Interviewer: The target is glycine cleavage system H protein from Spirochaetota: MSKIVEGLRYSKDHEWVRLEGDKAYVGITDHAQHELGEIVFVELPPLGERYGKGEEISTVESVKAASAILNPIEGVVSEANEDLDGSPELVNEDCYQHHLYVLQSYSKEDYESLLDAKLYEAYLASL

The starting binder is a nanobody, numbered sequentially along its chain: QVQLQESGGGLVQAGGSLRLSCAASGSISRILIMGWYRQAPGKQRELVAHSILNVGADYADSVKGRFTISRDNAKNTVYLQMNSLKPEDTAVYYCNAIDLTPDDELEFYWGQGTQVTVSS

Predicted complex (target, then binder):
């Protein structure tokens, strides 16, 4: 059964968002990392660039597939998790502890349109 | 206990339209997702569309642009408008609902199904 963390918001494309002040941390869900399998590479987005909601922003590659990451909320990339350059498997170990990137100047409206934990749980059950 | 009642199925010629309805009744708490699945003879059941409370709709690739799901939350009813129907849309269509109980548990309900037949 996929783990779902309370207090996060989720996209239909299996990304999570955690807000901390002016920052929005973005990662992939436990469902997504299970579907991908062993992750061997994460292409982190360049800093300073603004991405829209639904825009391809990153790529995660596993031993069996590559998957595009679709940005869940509009914002400017202010940080990328450099730990994943050397240790991409950290996402498999605990995807909620290892974000991919951080947005600032993000759209609060886009964030409010995301699924809360209960709704994401129901969404997964409906697939 | 929640009961789902589908209606609106039938026989239609290719290129035609049908509108399915599914009404939920009974001990409803808060329905998070209502949706439609279909099963053709000899095939596995597949998701057609679902309406996610306060978020929007999602569609199978095979029906995008032709089918529209809509939801009347006051009546706990979901509709599927099916346009430009093709023979490959022939199937039994099942309504599904996922209800969130007051105890924060998800309960899953299915209708009995309604037959849609599209003749060439």
């Amino acid at each position: 059964m996929s783990k779902i963390v309370e207090g996060l918001r989720y996209s239909k494309d299996h990304e999570w968002v955690r807000l901390e002040g002016d920052k929005a941390y973005v990662g992939i869900t436990d469902h997504a990392q299970h579907e991908l399998g062993e992750i061997v590479f994460v292409e982190l987005p360049p800093l300073g660039e603004r991405y829209g909601k639904g825009e391809e922003i990153s790529t995660v590659e596993s031993v069996k597939a590559a998957s595009a990451i679709l940005n869940p909320i509009e914002g400017v990339v202010s940080e990328a998790n450099e730990d994943l350059d050397g240790s991409p498997e950290l996402v498999n170990e605990d995807c909620y502890q290892h974000h991919l990137y951080v947005l600032q100047s993000y759209s609060k409206e886009d964030y409010e349109s995301l699924l809360d934990a209960k709704l994401y749980e129901a969404y997964l059950a409906s697939l | 206990q929640v009961q789902l009642q589908e209606s609106g199925g039938g026989l239609v010629q290719a290129g035609g339209s049908l509108r399915l309805s599914c009404a939920a009744s009974g001990s409803i708490s808060r329905i998070l997702i209502m949706g439609w699945y279909r099963q053709a003879p000899g095939k596995q059941r597949e998701l057609v569309a679902h309406s996610i409370l306060n978020v929007g709709a999602d569609y199978a690739d095979s029906v995008k642009g032709r089918f529209t799901i809509s939801r009347d939350n006051a009546k706990n009813t979901v509709y599927l408008q099916m346009n430009s129907l093709k023979p490959e849309d022939t199937a039994v269509y099942y309504c599904n609902a996922i209800d969130l109980t007051p105890d924060d548990e998800l309960e899953f309900y299915w209708g009995q199904g309604t037959q849609v037949t599209v003749s060439s």

Designer: All structures and outcomes here are computed predictions, with no experimental confirmation.

Interviewer: Say we engineer I98→F into the binder's CDR3, where the contacts are unknown because the starting design has no reliable pose. Gain, loss, or no real change in binding?

Designer: A predicted loss. The mutant cannot be placed reliably either, so no contact explains why the larger ring fares worse.

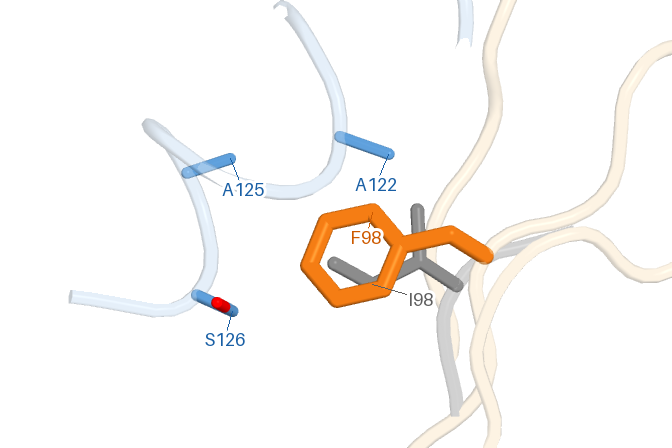
I98→F with target A122, A125 and S126, showing the old side chain in gray, the new in orange and target residues in blue. Dashes in these pictures mark polar contacts in a single prediction; some don't hold up in repeat predictions, and the text doesn't count them.

Interviewer: Does I52→Q, at a CDR2 position with no established partners, render the binder less effective?

Designer: Yes, less effective in the prediction. A polar amide replaces a hydrophobic side chain, but the docking stays too uncertain to supply a reason.

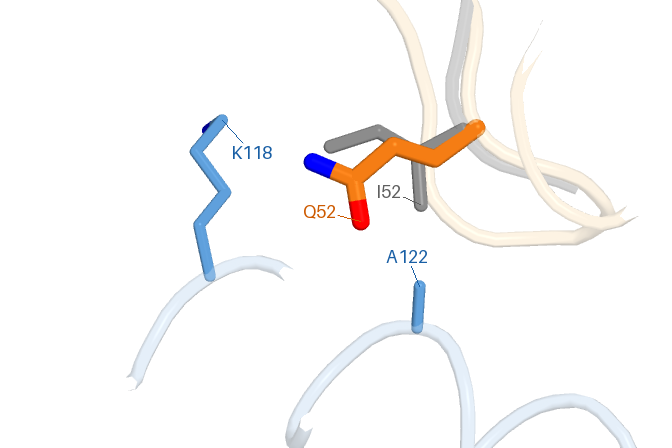
I52→Q with target K118 and A122, the old binder overlaid on the new pose.

Interviewer: Is I98→T/L106→P/F108→W, replacing CDR3 residues whose contacts are unresolved, bad news for binding?

Designer: Yes, it's predicted to be bad news. No dependable pose emerges, and the effects of the three substitutions cannot be separated.

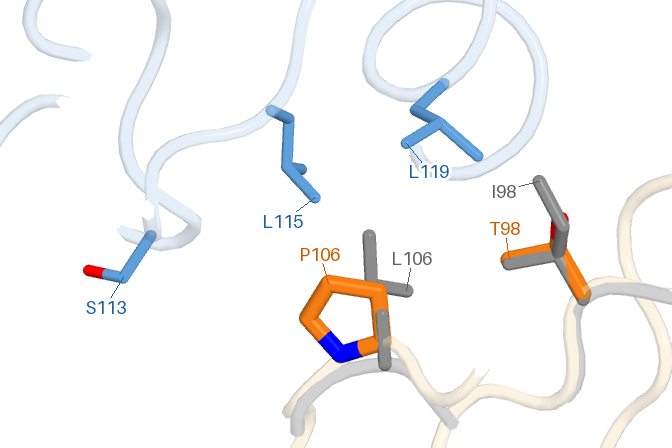
L106→P and I98→T with target S113, L115 and L119, the old binder overlaid on the new pose.

Interviewer: The binder's I33, in CDR1, has no assigned contacts. With I33→F, would binding get stronger?

Designer: No, it is expected to weaken instead. The binder's placement remains doubtful, so the cause is unclear.

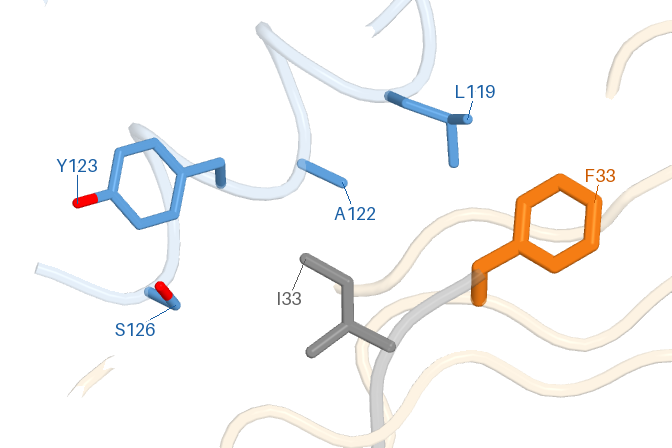
I33→F with target L119, A122, Y123 and S126.

Interviewer: Back at the unplaced CDR3 isoleucine, does I98→P weaken or strengthen the grip?

Designer: It weakens the predicted grip. Proline restricts the backbone and might disturb the base of the loop, though there is no trustworthy pose to support that.

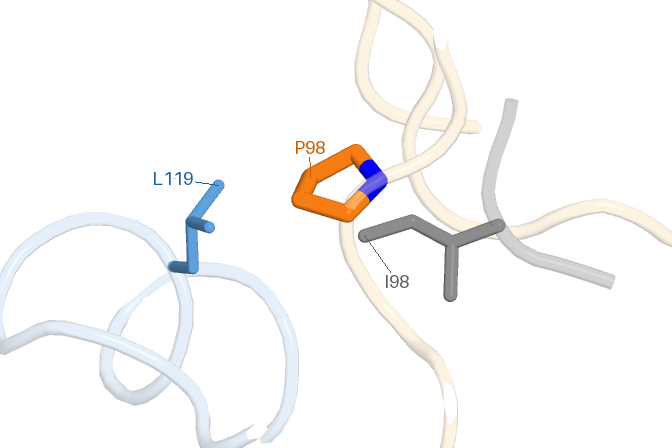
I98→P with target L119, the old binder overlaid on the new pose.

Interviewer: Would V55→I/D58→E/I98→E, changing CDR2 and CDR3 residues with unknown partners, be a stronger or weaker candidate?

Designer: Weaker, the prediction suggests. The complex is still ill-defined, and no single substitution can take the blame.

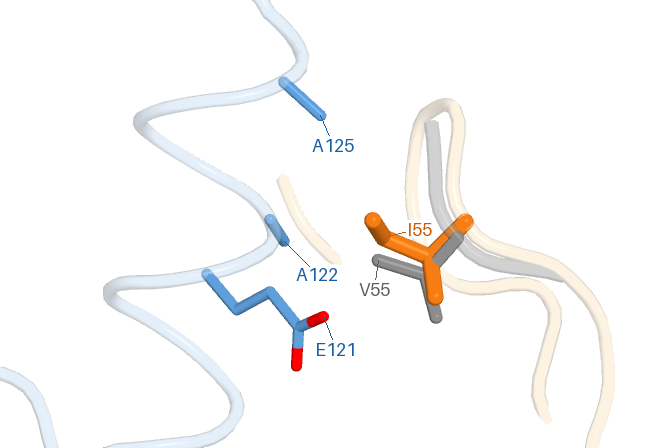
V55→I with target E121, A122 and A125, the old binder overlaid on the new pose.

Interviewer: Say we introduce L53→Y/V55→G/L106→V, again at CDR2 and CDR3 positions without settled contacts. Gain, loss, or no real change?

Designer: A computed loss, with no credible pose to explain it. The starting design remains the parent sequence.

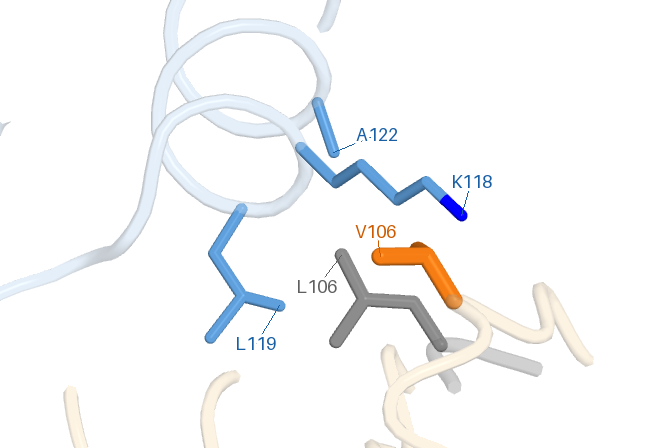
L106→V with target K118, L119 and A122, the old binder overlaid on the new pose.

Interviewer: Does F108→R, replacing a CDR3 ring with no established partners, make the binder less effective?

Designer: No, it is predicted to be more effective, and this mutant becomes the parent sequence. The binder now takes a defined pose, with R108 hydrogen-bonding to the backbone of target A125. Arginine's long, hydrogen-donating side chain plausibly suits the end of this helix, where backbone carbonyls tend to be free.

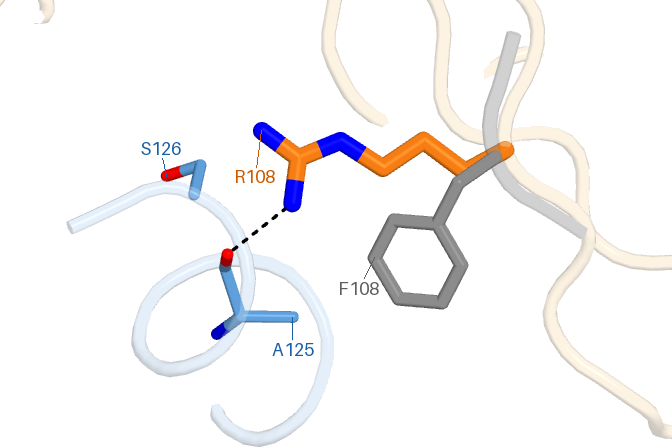
F108→R with target A125 and S126.

Interviewer: Besides that bond from R108, the binder's L53 grazes target L119, and its L106 rests against target E121 and A122. Is L53→D/L106→I/R108→Q bad news?

Designer: Yes, bad news as modelled. D53 and I106 keep their predecessors' contacts, but Q108 only brushes target A125, and binder D104 loses its salt bridge to target K118. The missing polar interactions may be responsible, although no substitution is isolated.

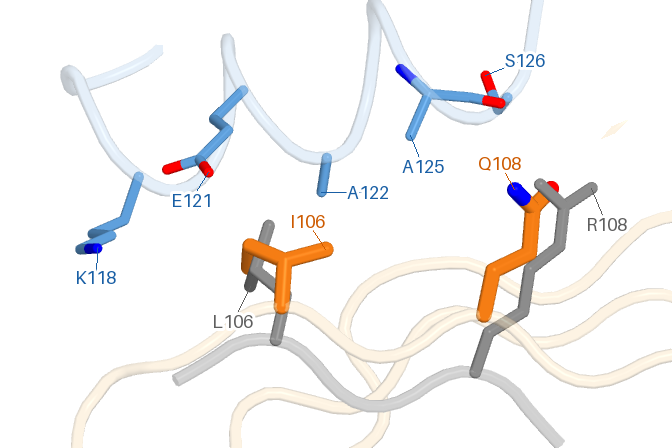
L106→I and R108→Q with target K118, E121, A122 and A125.

Interviewer: In CDR2, H50 lies against target Y123 and hydrogen-bonds to target S126. If the binder carried H50→L, would binding get stronger?

Designer: No, predicted binding stays about the same, so H50 is kept. Leucine touches both residues without the hydrogen bond, while binder I33 and I98 lose contact with target S126. Its nonpolar packing may offset those losses.

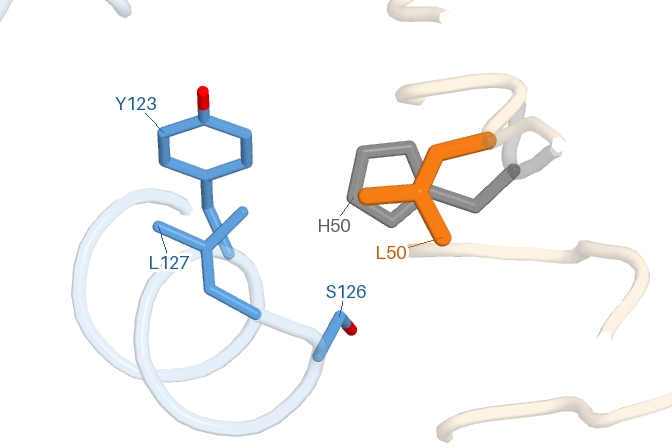
H50→L with target Y123, S126 and L127.

Interviewer: V55 in CDR2 sits against target L115. Does V55→H weaken or strengthen the grip?

Designer: It strengthens the modelled grip, and H55 joins R108 in the parent sequence. Its backbone hydrogen-bonds to target K12, and it also bonds to the backbone of target S113 and packs against L115 and L119. A ring offering both polar atoms and a flat surface probably suits this mixed patch, apparently outweighing the loss of binder D104's salt bridge to target K118.

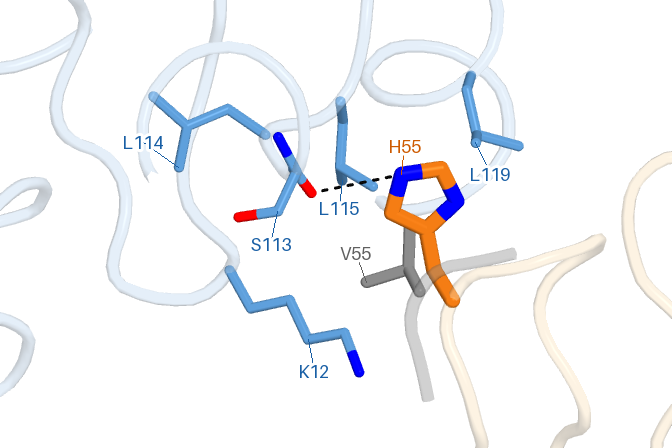
V55→H with target K12, S113, L115 and L119.

Interviewer: Binder I98 now contacts target A122, A125 and S126. In this background, would I98→F be a stronger or weaker candidate?

Designer: Neither; it seems equivalent in the prediction, and the parent sequence stands. Phenylalanine covers the same residues, while binder L32 loses contact with target A122. The extra bulk appears to add little here.

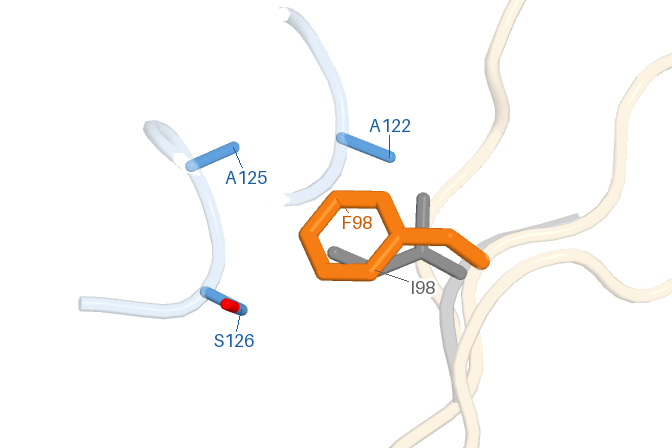
I98→F with target A122, A125 and S126.

Interviewer: Say we put L106→Y into CDR3, where leucine leans on target E121 and A122. Gain, loss, or no real change?

Designer: A large predicted loss, and the binder no longer has a reliable pose. Tyrosine may be too bulky to sit against the helix there, though that is only an inference.

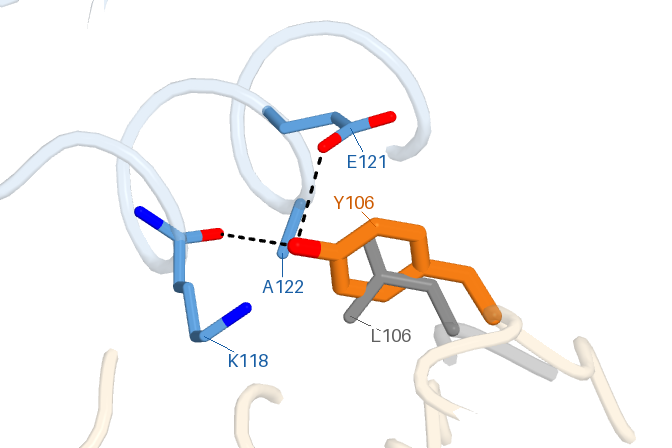
L106→Y with target K118, E121 and A122.

Interviewer: L32 in CDR1 touches target L119 and A122. Does L32→I render the binder less effective?

Designer: Yes, less effective by prediction, so L32 stays. Isoleucine keeps both contacts, and binder L106 gains one with target K118, but binder I33 loses target Y123. Branching nearer the backbone may shift the neighbouring residue away from that ring.

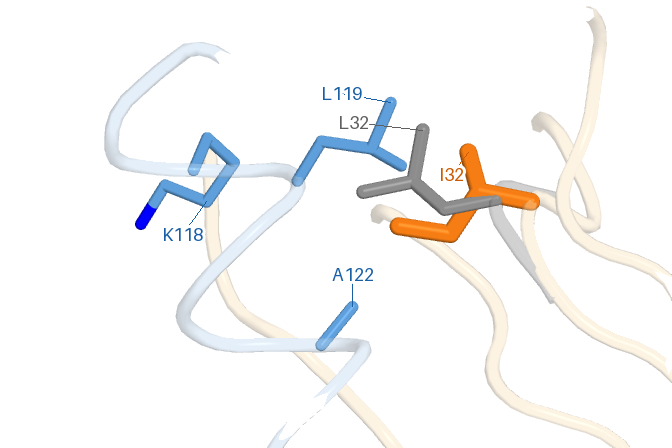
L32→I with target K118, L119 and A122.

Interviewer: Binder I52 meets target K12, L119 and Y123, binder L53 skims target L119, and binder I98 covers target A122, A125 and S126. Is I52→V/L53→D/I98→F bad news?

Designer: No, it's good news for predicted binding, and all three are carried forward. V52 and F98 keep the same partners, and D53 sits more fully against target L119. Binder I33 also gains target L119, while binder L32 loses target A122. Since I98→F alone is neutral in this parent sequence, the CDR2 pair probably contributes, perhaps by letting the loops settle closer to L119. Neither substitution can be credited individually, and F98 may cooperate.

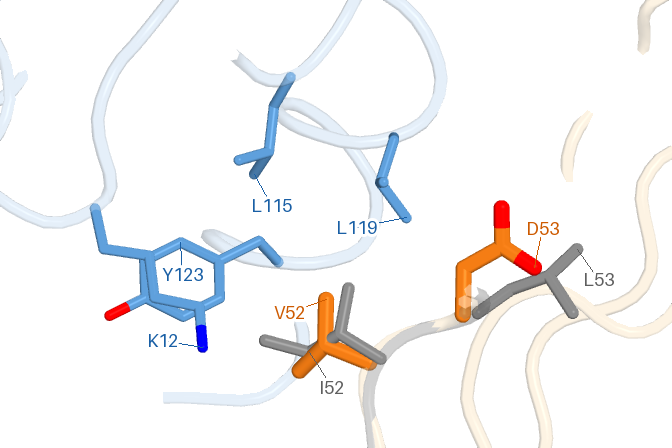
I52→V and L53→D with target K12, L115, L119 and Y123.

Interviewer: Which design is best overall?

Designer: The one carrying I52→V/L53→D/V55→H/I98→F/F108→R. It is predicted to be far better than the start, with moderate confidence in its interface: QVQLQESGGGLVQAGGSLRLSCAASGSISRILIMGWYRQAPGKQRELVAHSVDNHGADYADSVKGRFTISRDNAKNTVYLQMNSLKPEDTAVYYCNAFDLTPDDELERYWGQGTQVTVSS

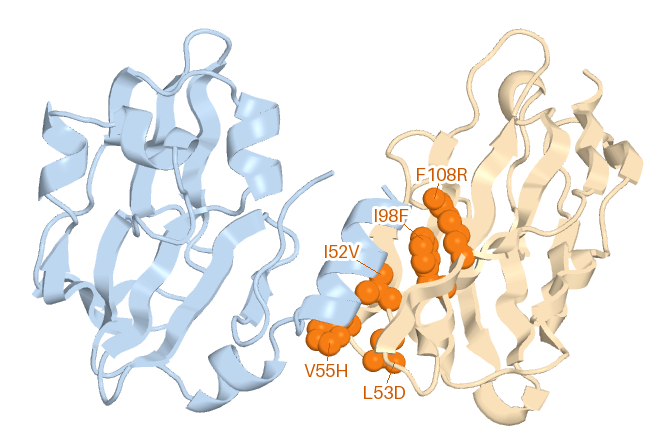
The whole final complex, with the target pale blue, the binder pale orange and side chains that differ from the start as orange spheres.

Interviewer: What does this target want from a binder?

Designer: The predictions favor hydrophobic cover along the target helix from K118 to S126, with hydrogen bonds at either end. Binder L32, I33 and V52 gather around target L119, and I33, H50 and V52 meet target Y123. In CDR3, F98 and L106 flank target A122, while L100 and the backbone of D104 engage target K118.

At one end, the favored side chain is histidine at binder position 55, reaching target K12 and S113, near a salt bridge from binder D58 to K12. At the other, it is arginine at binder position 108, bonding to the backbone of target A125, with binder H50 and framework Y37 bonding to target S126.

The predictions argue most strongly against tyrosine at binder position 106, and also against isoleucine at 32. Glutamine at 52, phenylalanine at 33 and proline at 98 are disfavored too, though only in a background with no reliable pose. Background matters: I98→F is a predicted loss at the start, neutral later, and finally part of the best combination.